Our starting design is a 63-residue minibinder that lays two helices against its target, the PA domain of the Arabidopsis thaliana subtilisin-like protease SBT3.6.

The target sequence: SLVYPENPGNSNESFSGTCEELLFNSNRTMEGKVVLCFTTSPYGGAVLSAARYVKRAGGLGVIIARHPGYAIQPCLDDFPCVAVDWELGTDILLYT

The starting binder: MSFSNKKLSKKQLKGFKMIYEIVKEVIEKIPDEDIEQKEKAYTLLEELKAIIENKPFKPPVFN

Every structure and binding outcome we discuss comes from computational prediction rather than measurement.

The binder's first helix makes most of the contacts. Its Ile19 sits against a hydrophobic patch of target Val34, Ile63, Pro80 and Val82, while its Val26 meets target Asp91, Ile92 and Tyr95. From the second helix, Lys40 forms salt bridges with target Asp85 and Glu87. We mutate only the binder, comparing each mutant with the best design so far.

## Mutant 1

We begin with lysine in place of Gln12, methionine in place of Gly15, valine in place of Phe16 and tyrosine in place of Ile19. Predicted affinity is far lower. The original residues gather around target Pro80, but the mutant cannot be placed reliably. Crowding at positions 15 and 19 is one possible cause. We keep the starting design.

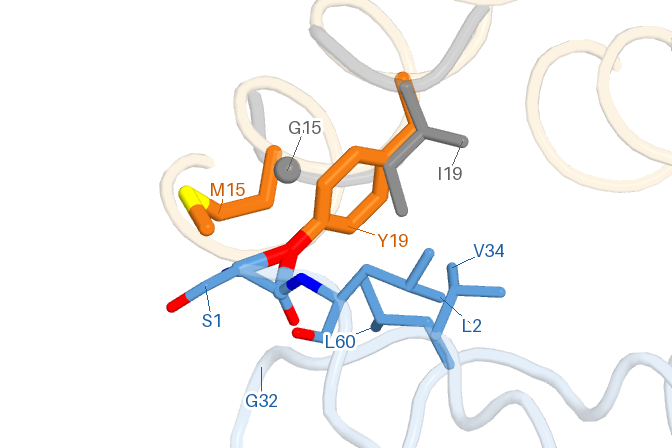
Tyrosine in place of Ile19 and methionine in place of Gly15, with the old binder overlaid on the new pose: old side chains gray, new ones orange, and target residues, including Val34 and Leu60, blue. Dashes in these pictures mark polar contacts in a single prediction; only those that persist from model to model count as bonds in the text.

## Mutant 2

Next come glutamine in place of Met1, glutamate in place of Gln12, methionine in place of Ile19 and glutamine in place of Asp34. This mutant comes out ahead in the prediction, and we carry all four forward.

Met19 keeps isoleucine's contacts and adds target Gly61 and Val62, suggesting that a flexible, unbranched chain fits this patch better. Glu12 stays on target Pro80 but loses the hydrogen bond to target Asp78. Binder positions 1 and 34 make no lasting contact, while Phe3 picks up target Asp77. Met19 is the likeliest contributor, though we never see that mutation alone.

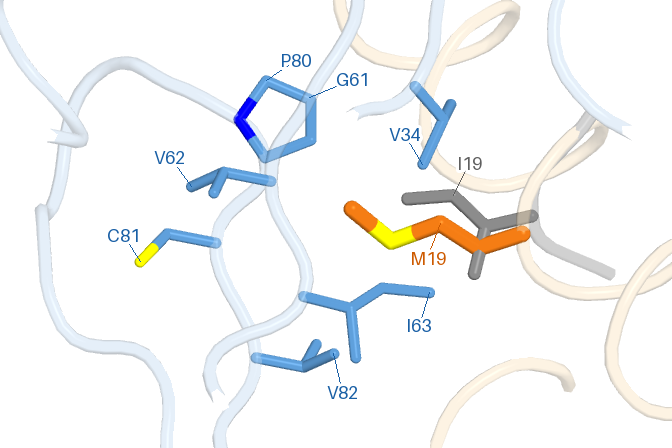
Methionine in place of Ile19, among target Val34, Gly61, Val62, Ile63, Pro80 and Val82.

## Mutant 3

With tyrosine in place of Phe3 and glycine in place of Asn5, computed binding is about level. Tyrosine, which adds a hydroxyl, hydrogen bonds to the backbone of target Asp77, Asp78 and Phe79, while position 5 stays free. Binder Lys29 loses its bond to target Tyr95, perhaps offsetting the gain. Neither mutation is kept.

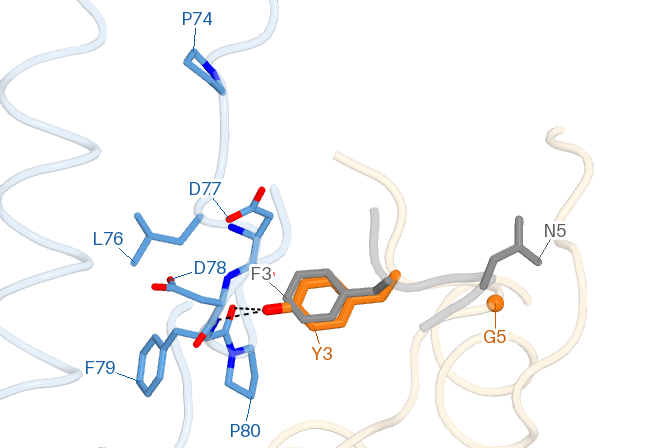
Tyrosine in place of Phe3 and glycine in place of Asn5, with target Asp77, Asp78 and Phe79.

## Mutant 4

Now take glycine in place of Pro31 and valine in place of Lys40. Predicted affinity hardly moves, and we keep neither. Pro31 only grazes target Tyr95, so it has little to lose. Valine gives up the salt bridge to target Asp85, which suggests that this charge pair is dispensable.

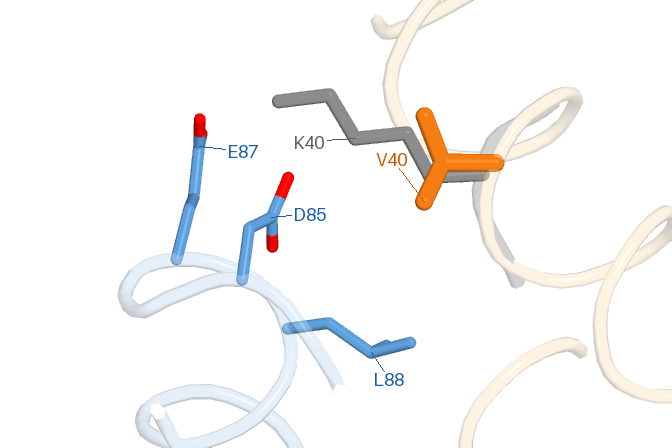
Valine in place of Lys40, near target Asp85, Glu87 and Leu88.

## Mutant 5

Tyrosine in place of Lys29, with tryptophan in place of Ile30, is predicted to impair binding. Tyr29 still rests on target Tyr95 but lacks lysine's hydrogen bond to its backbone. Trp30 trades that same tyrosine for target Leu88 and bonds to target Asp91, while binder Gln37 loses its own bond there. The rings may disrupt more than they add, and both are dropped.

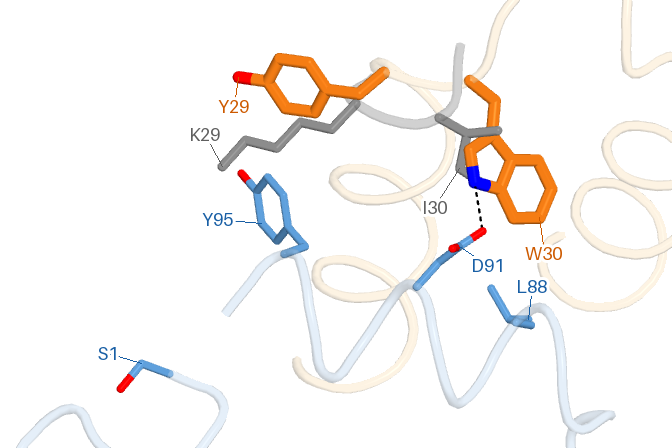
Tryptophan in place of Ile30 and tyrosine in place of Lys29, with target Leu88, Asp91 and Tyr95.

## Mutant 6

Here we have glutamate in place of Lys14, methionine in place of Ile22, tyrosine in place of Glu25 and histidine in place of Lys40. The mutant is inferior by the score and is set aside. Glu14 still contacts target Leu60, Met22 reaches target Ile92, and His40 hydrogen bonds to target Asp85 instead of forming a salt bridge. Binder Val26 and Lys29 each lose an interaction with target Tyr95, but we cannot single out a cause.

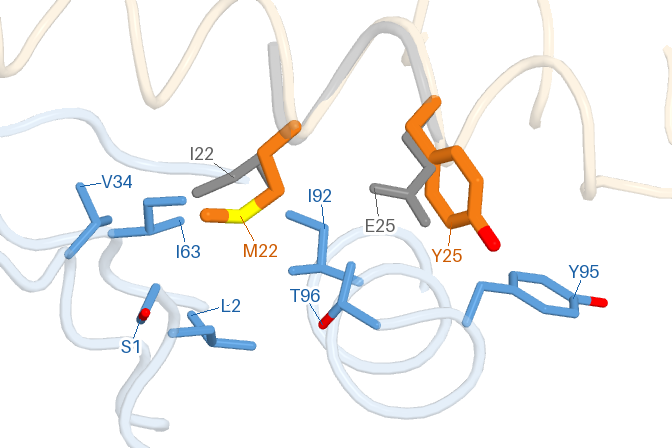
Methionine in place of Ile22 and tyrosine in place of Glu25, with target Val34, Ile92 and Tyr95.

## Mutant 7

With methionine in place of Lys11 and phenylalanine in place of Glu47, computed binding goes up slightly. Met11 only brushes target Leu60, where lysine lies against it. Phe47, unlike glutamate, reaches target Val82, and this hydrophobic contact may explain the small gain. Both mutations enter the best design so far.

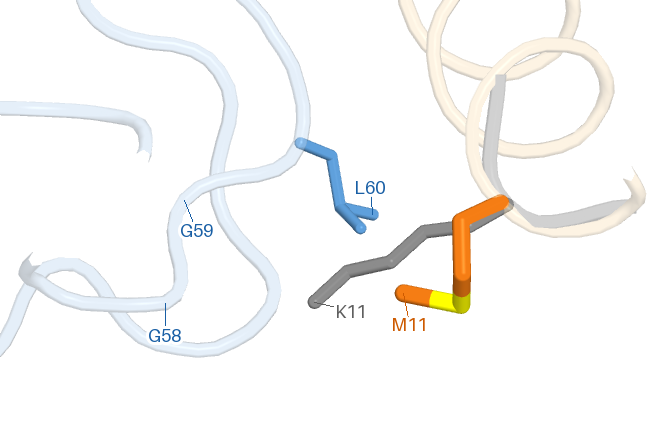
Methionine in place of Lys11, beside target Gly58, Gly59 and Leu60.

## Mutant 8

Then come lysine in place of Met11, a reversion, and methionine in place of Glu46. Predicted affinity is higher, and both go forward. Lys11 settles back against target Leu60, probably using its hydrocarbon stem. Position 46 has no stable target contact before or after, so the contacts cannot tell us what it contributes.

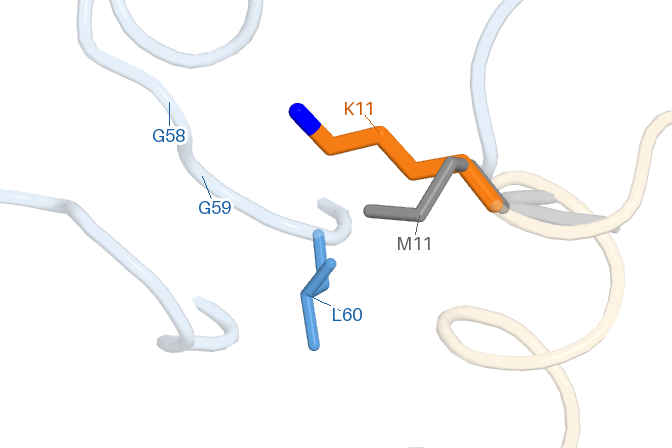
Lysine in place of Met11, beside target Gly58, Gly59 and Leu60.

## Mutant 9

Consider tryptophan in place of Met19, serine in place of Val26, asparagine in place of Ile30 and phenylalanine in place of Ala41. This combination comes out far behind in the prediction and is discarded. It has no trustworthy pose. Tryptophan may overfill the patch around target Val34, while the polar replacements may weaken packing near target Ile92 and Tyr95.

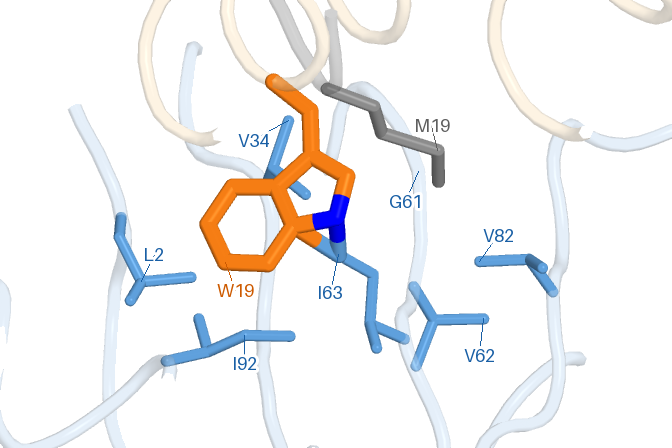
Tryptophan in place of Met19, with target Val34, Ile63 and Val82.

## Mutant 10

Asparagine in place of Ser2, tyrosine in place of Phe3, glutamate in place of Phe47 and isoleucine in place of Leu48 leave computed binding essentially unchanged. Tyr3 adds contact with target Phe79, while positions 2 and 48 remain marginal. By now Phe47 only skims target Val82, which may be why it seems expendable. We keep none of these.

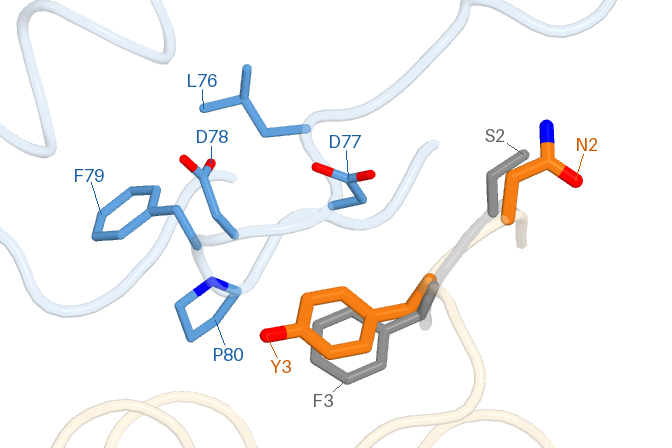
Tyrosine in place of Phe3 and asparagine in place of Ser2, with target Asp77 and Phe79.

## Mutant 11

This mutant carries leucine in place of Phe3, lysine in place of Glu25, isoleucine in place of Val26 and glutamate in place of Lys29. Computed binding goes down sharply, so we leave it. Without a dependable pose, we can only guess: isoleucine may crowd valine's site on target Asp91 and Ile92, or that aspartate may repel Glu29.

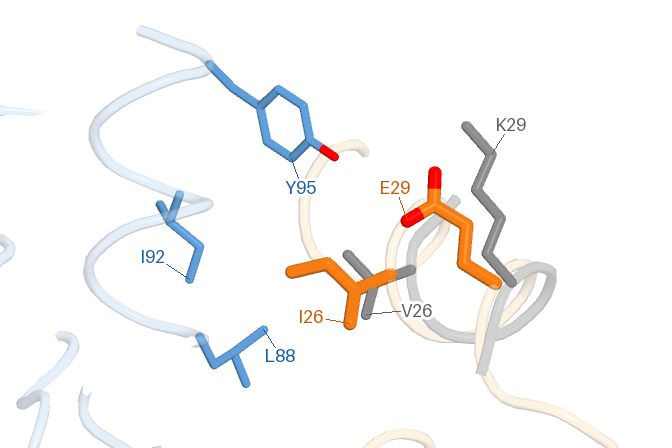
Isoleucine in place of Val26 and glutamate in place of Lys29, with the old binder overlaid on the new pose, near target Leu88, Ile92 and Tyr95.

## Mutant 12

We turn to arginine in place of Phe3, tryptophan in place of Val26, valine in place of Lys29 and asparagine in place of Gln37. The result is far inferior by the score and is not kept. The last three original residues all engage the target helix bearing Asp91 and Tyr95. Tryptophan may be too bulky there, but the mutant's placement is too uncertain to say.

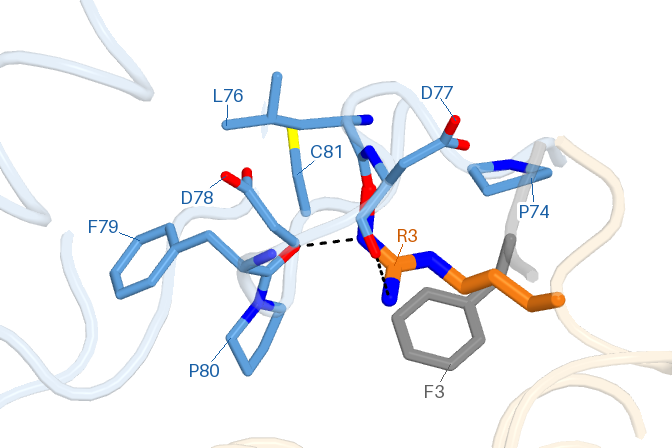
Arginine in place of Phe3, with target Asp77, Asp78 and Phe79.

## Mutant 13

With asparagine in place of Lys14 and isoleucine in place of Gly15, predicted affinity is lower. Ile15 presses on target Leu60 and Pro80, which glycine only approaches, yet binder positions 11, 14 and 18 all lose hold of that leucine. The added side chain may wedge the helix away. Both mutations are dropped.

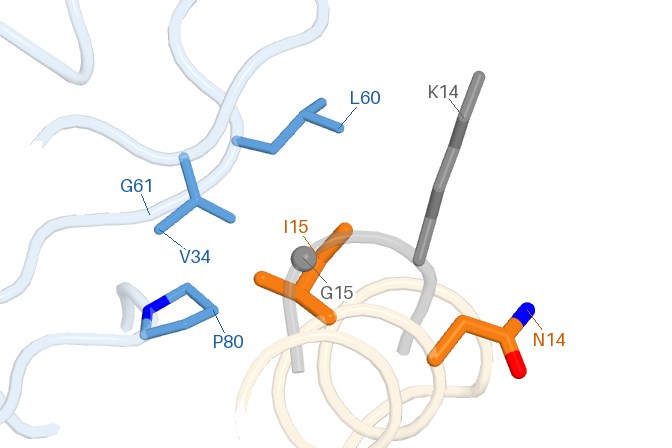
Isoleucine in place of Gly15 and asparagine in place of Lys14, with target Val34, Leu60 and Pro80.

## Mutant 14

Serine in place of Glu12, tyrosine in place of Gly15, isoleucine in place of Met19 and tyrosine in place of Ile30 are together predicted to impair binding severely. No convincing pose emerges, and none is kept. Ile19 is accommodated in the starting design, so suspicion falls more on the tyrosines, especially where glycine lies close to target Val34 and Leu60.

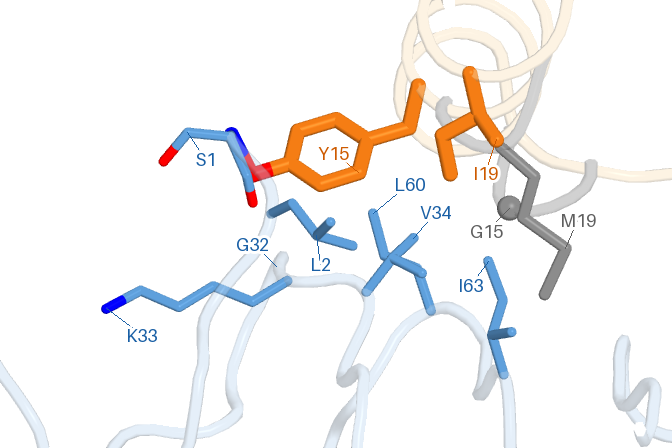
Isoleucine in place of Met19 and tyrosine in place of Gly15, with target Val34, Leu60 and Ile63.

## Mutant 15

Now we have methionine in place of Gln1, tyrosine in place of Phe3, threonine in place of Ser9 and glutamine in place of Glu12. The prediction is roughly a tie, so the best design so far stands. Position 1 moves from target Val82 and Ala83 to target Gln73 and Pro74, and position 9 stays free. Tyr3 and Gln12 hydrogen bond to the target backbone around Asp77 and Asp78, perhaps merely replacing bonds to water.

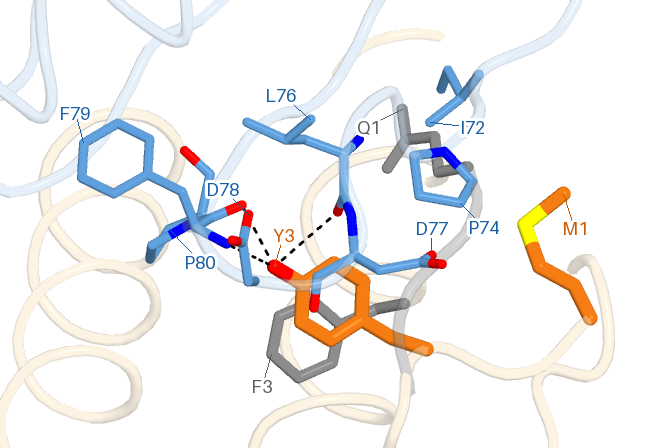
Tyrosine in place of Phe3 and methionine in place of Gln1, with target Pro74, Leu76, Asp77 and Phe79.

## Mutant 16

With serine in place of Glu12 and asparagine in place of Gln37, computed binding holds about steady. Ser12 still touches target Pro80, and Asn37 contacts target Asp91 without glutamine's hydrogen bond. Shorter polar side chains appear tolerated, though neither is carried forward.

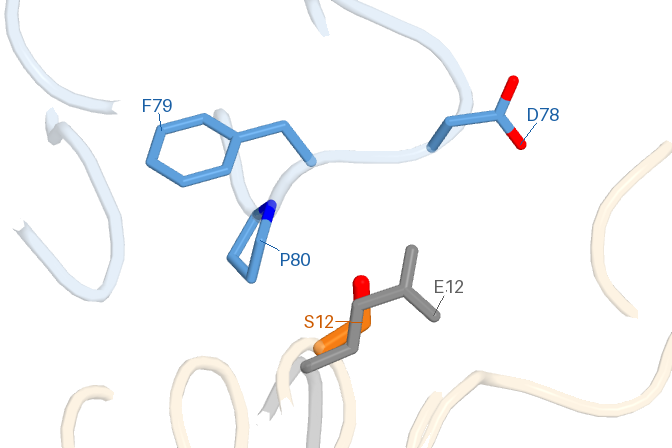
Serine in place of Glu12, with target Asp78, Phe79 and Pro80.

## What this target wants

The best design overall is mutant 8, with a confidently modelled interface and predicted affinity far higher than at the start. It differs from the starting binder by Gln1, Glu12, Met19, Gln34, Met46 and Phe47.

Its sequence: QSFSNKKLSKKELKGFKMMYEIVKEVIEKIPDEQIEQKEKAYTLLMFLKAIIENKPFKPPVFN

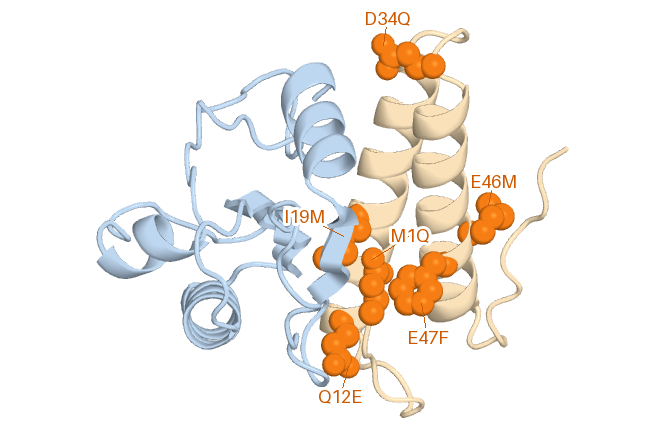
The whole final complex, with the target pale blue, the binder pale orange and side chains that differ from the start as orange spheres.

The predictions favor a close hydrophobic fit along the binder's first helix. Flexible Met19 lies at the center, on the target patch around Val34, Ile63 and Pro80, supported by binder Phe16, Met18 and Ile22. At one end, the long chains of Lys11 and Lys14 rest on target Leu60, with tiny Gly15 beside them. At the other, compact Val26, Lys29 and the loop's aliphatic Ile30 cover the target helix from Asp91 to Tyr95.

Polar contacts at binder positions 12, 37 and 40 look negotiable, and extra hydrogen bonds from position 3 bring no clear predicted gain. The predictions disfavor mutants with bulk at position 15, aromatic rings at 19, or replacements at 14, 26, 29 and 30. Those mutations all come in combinations, so each warning is an inference, but together they favor filling the central patch without crowding the helix away from it.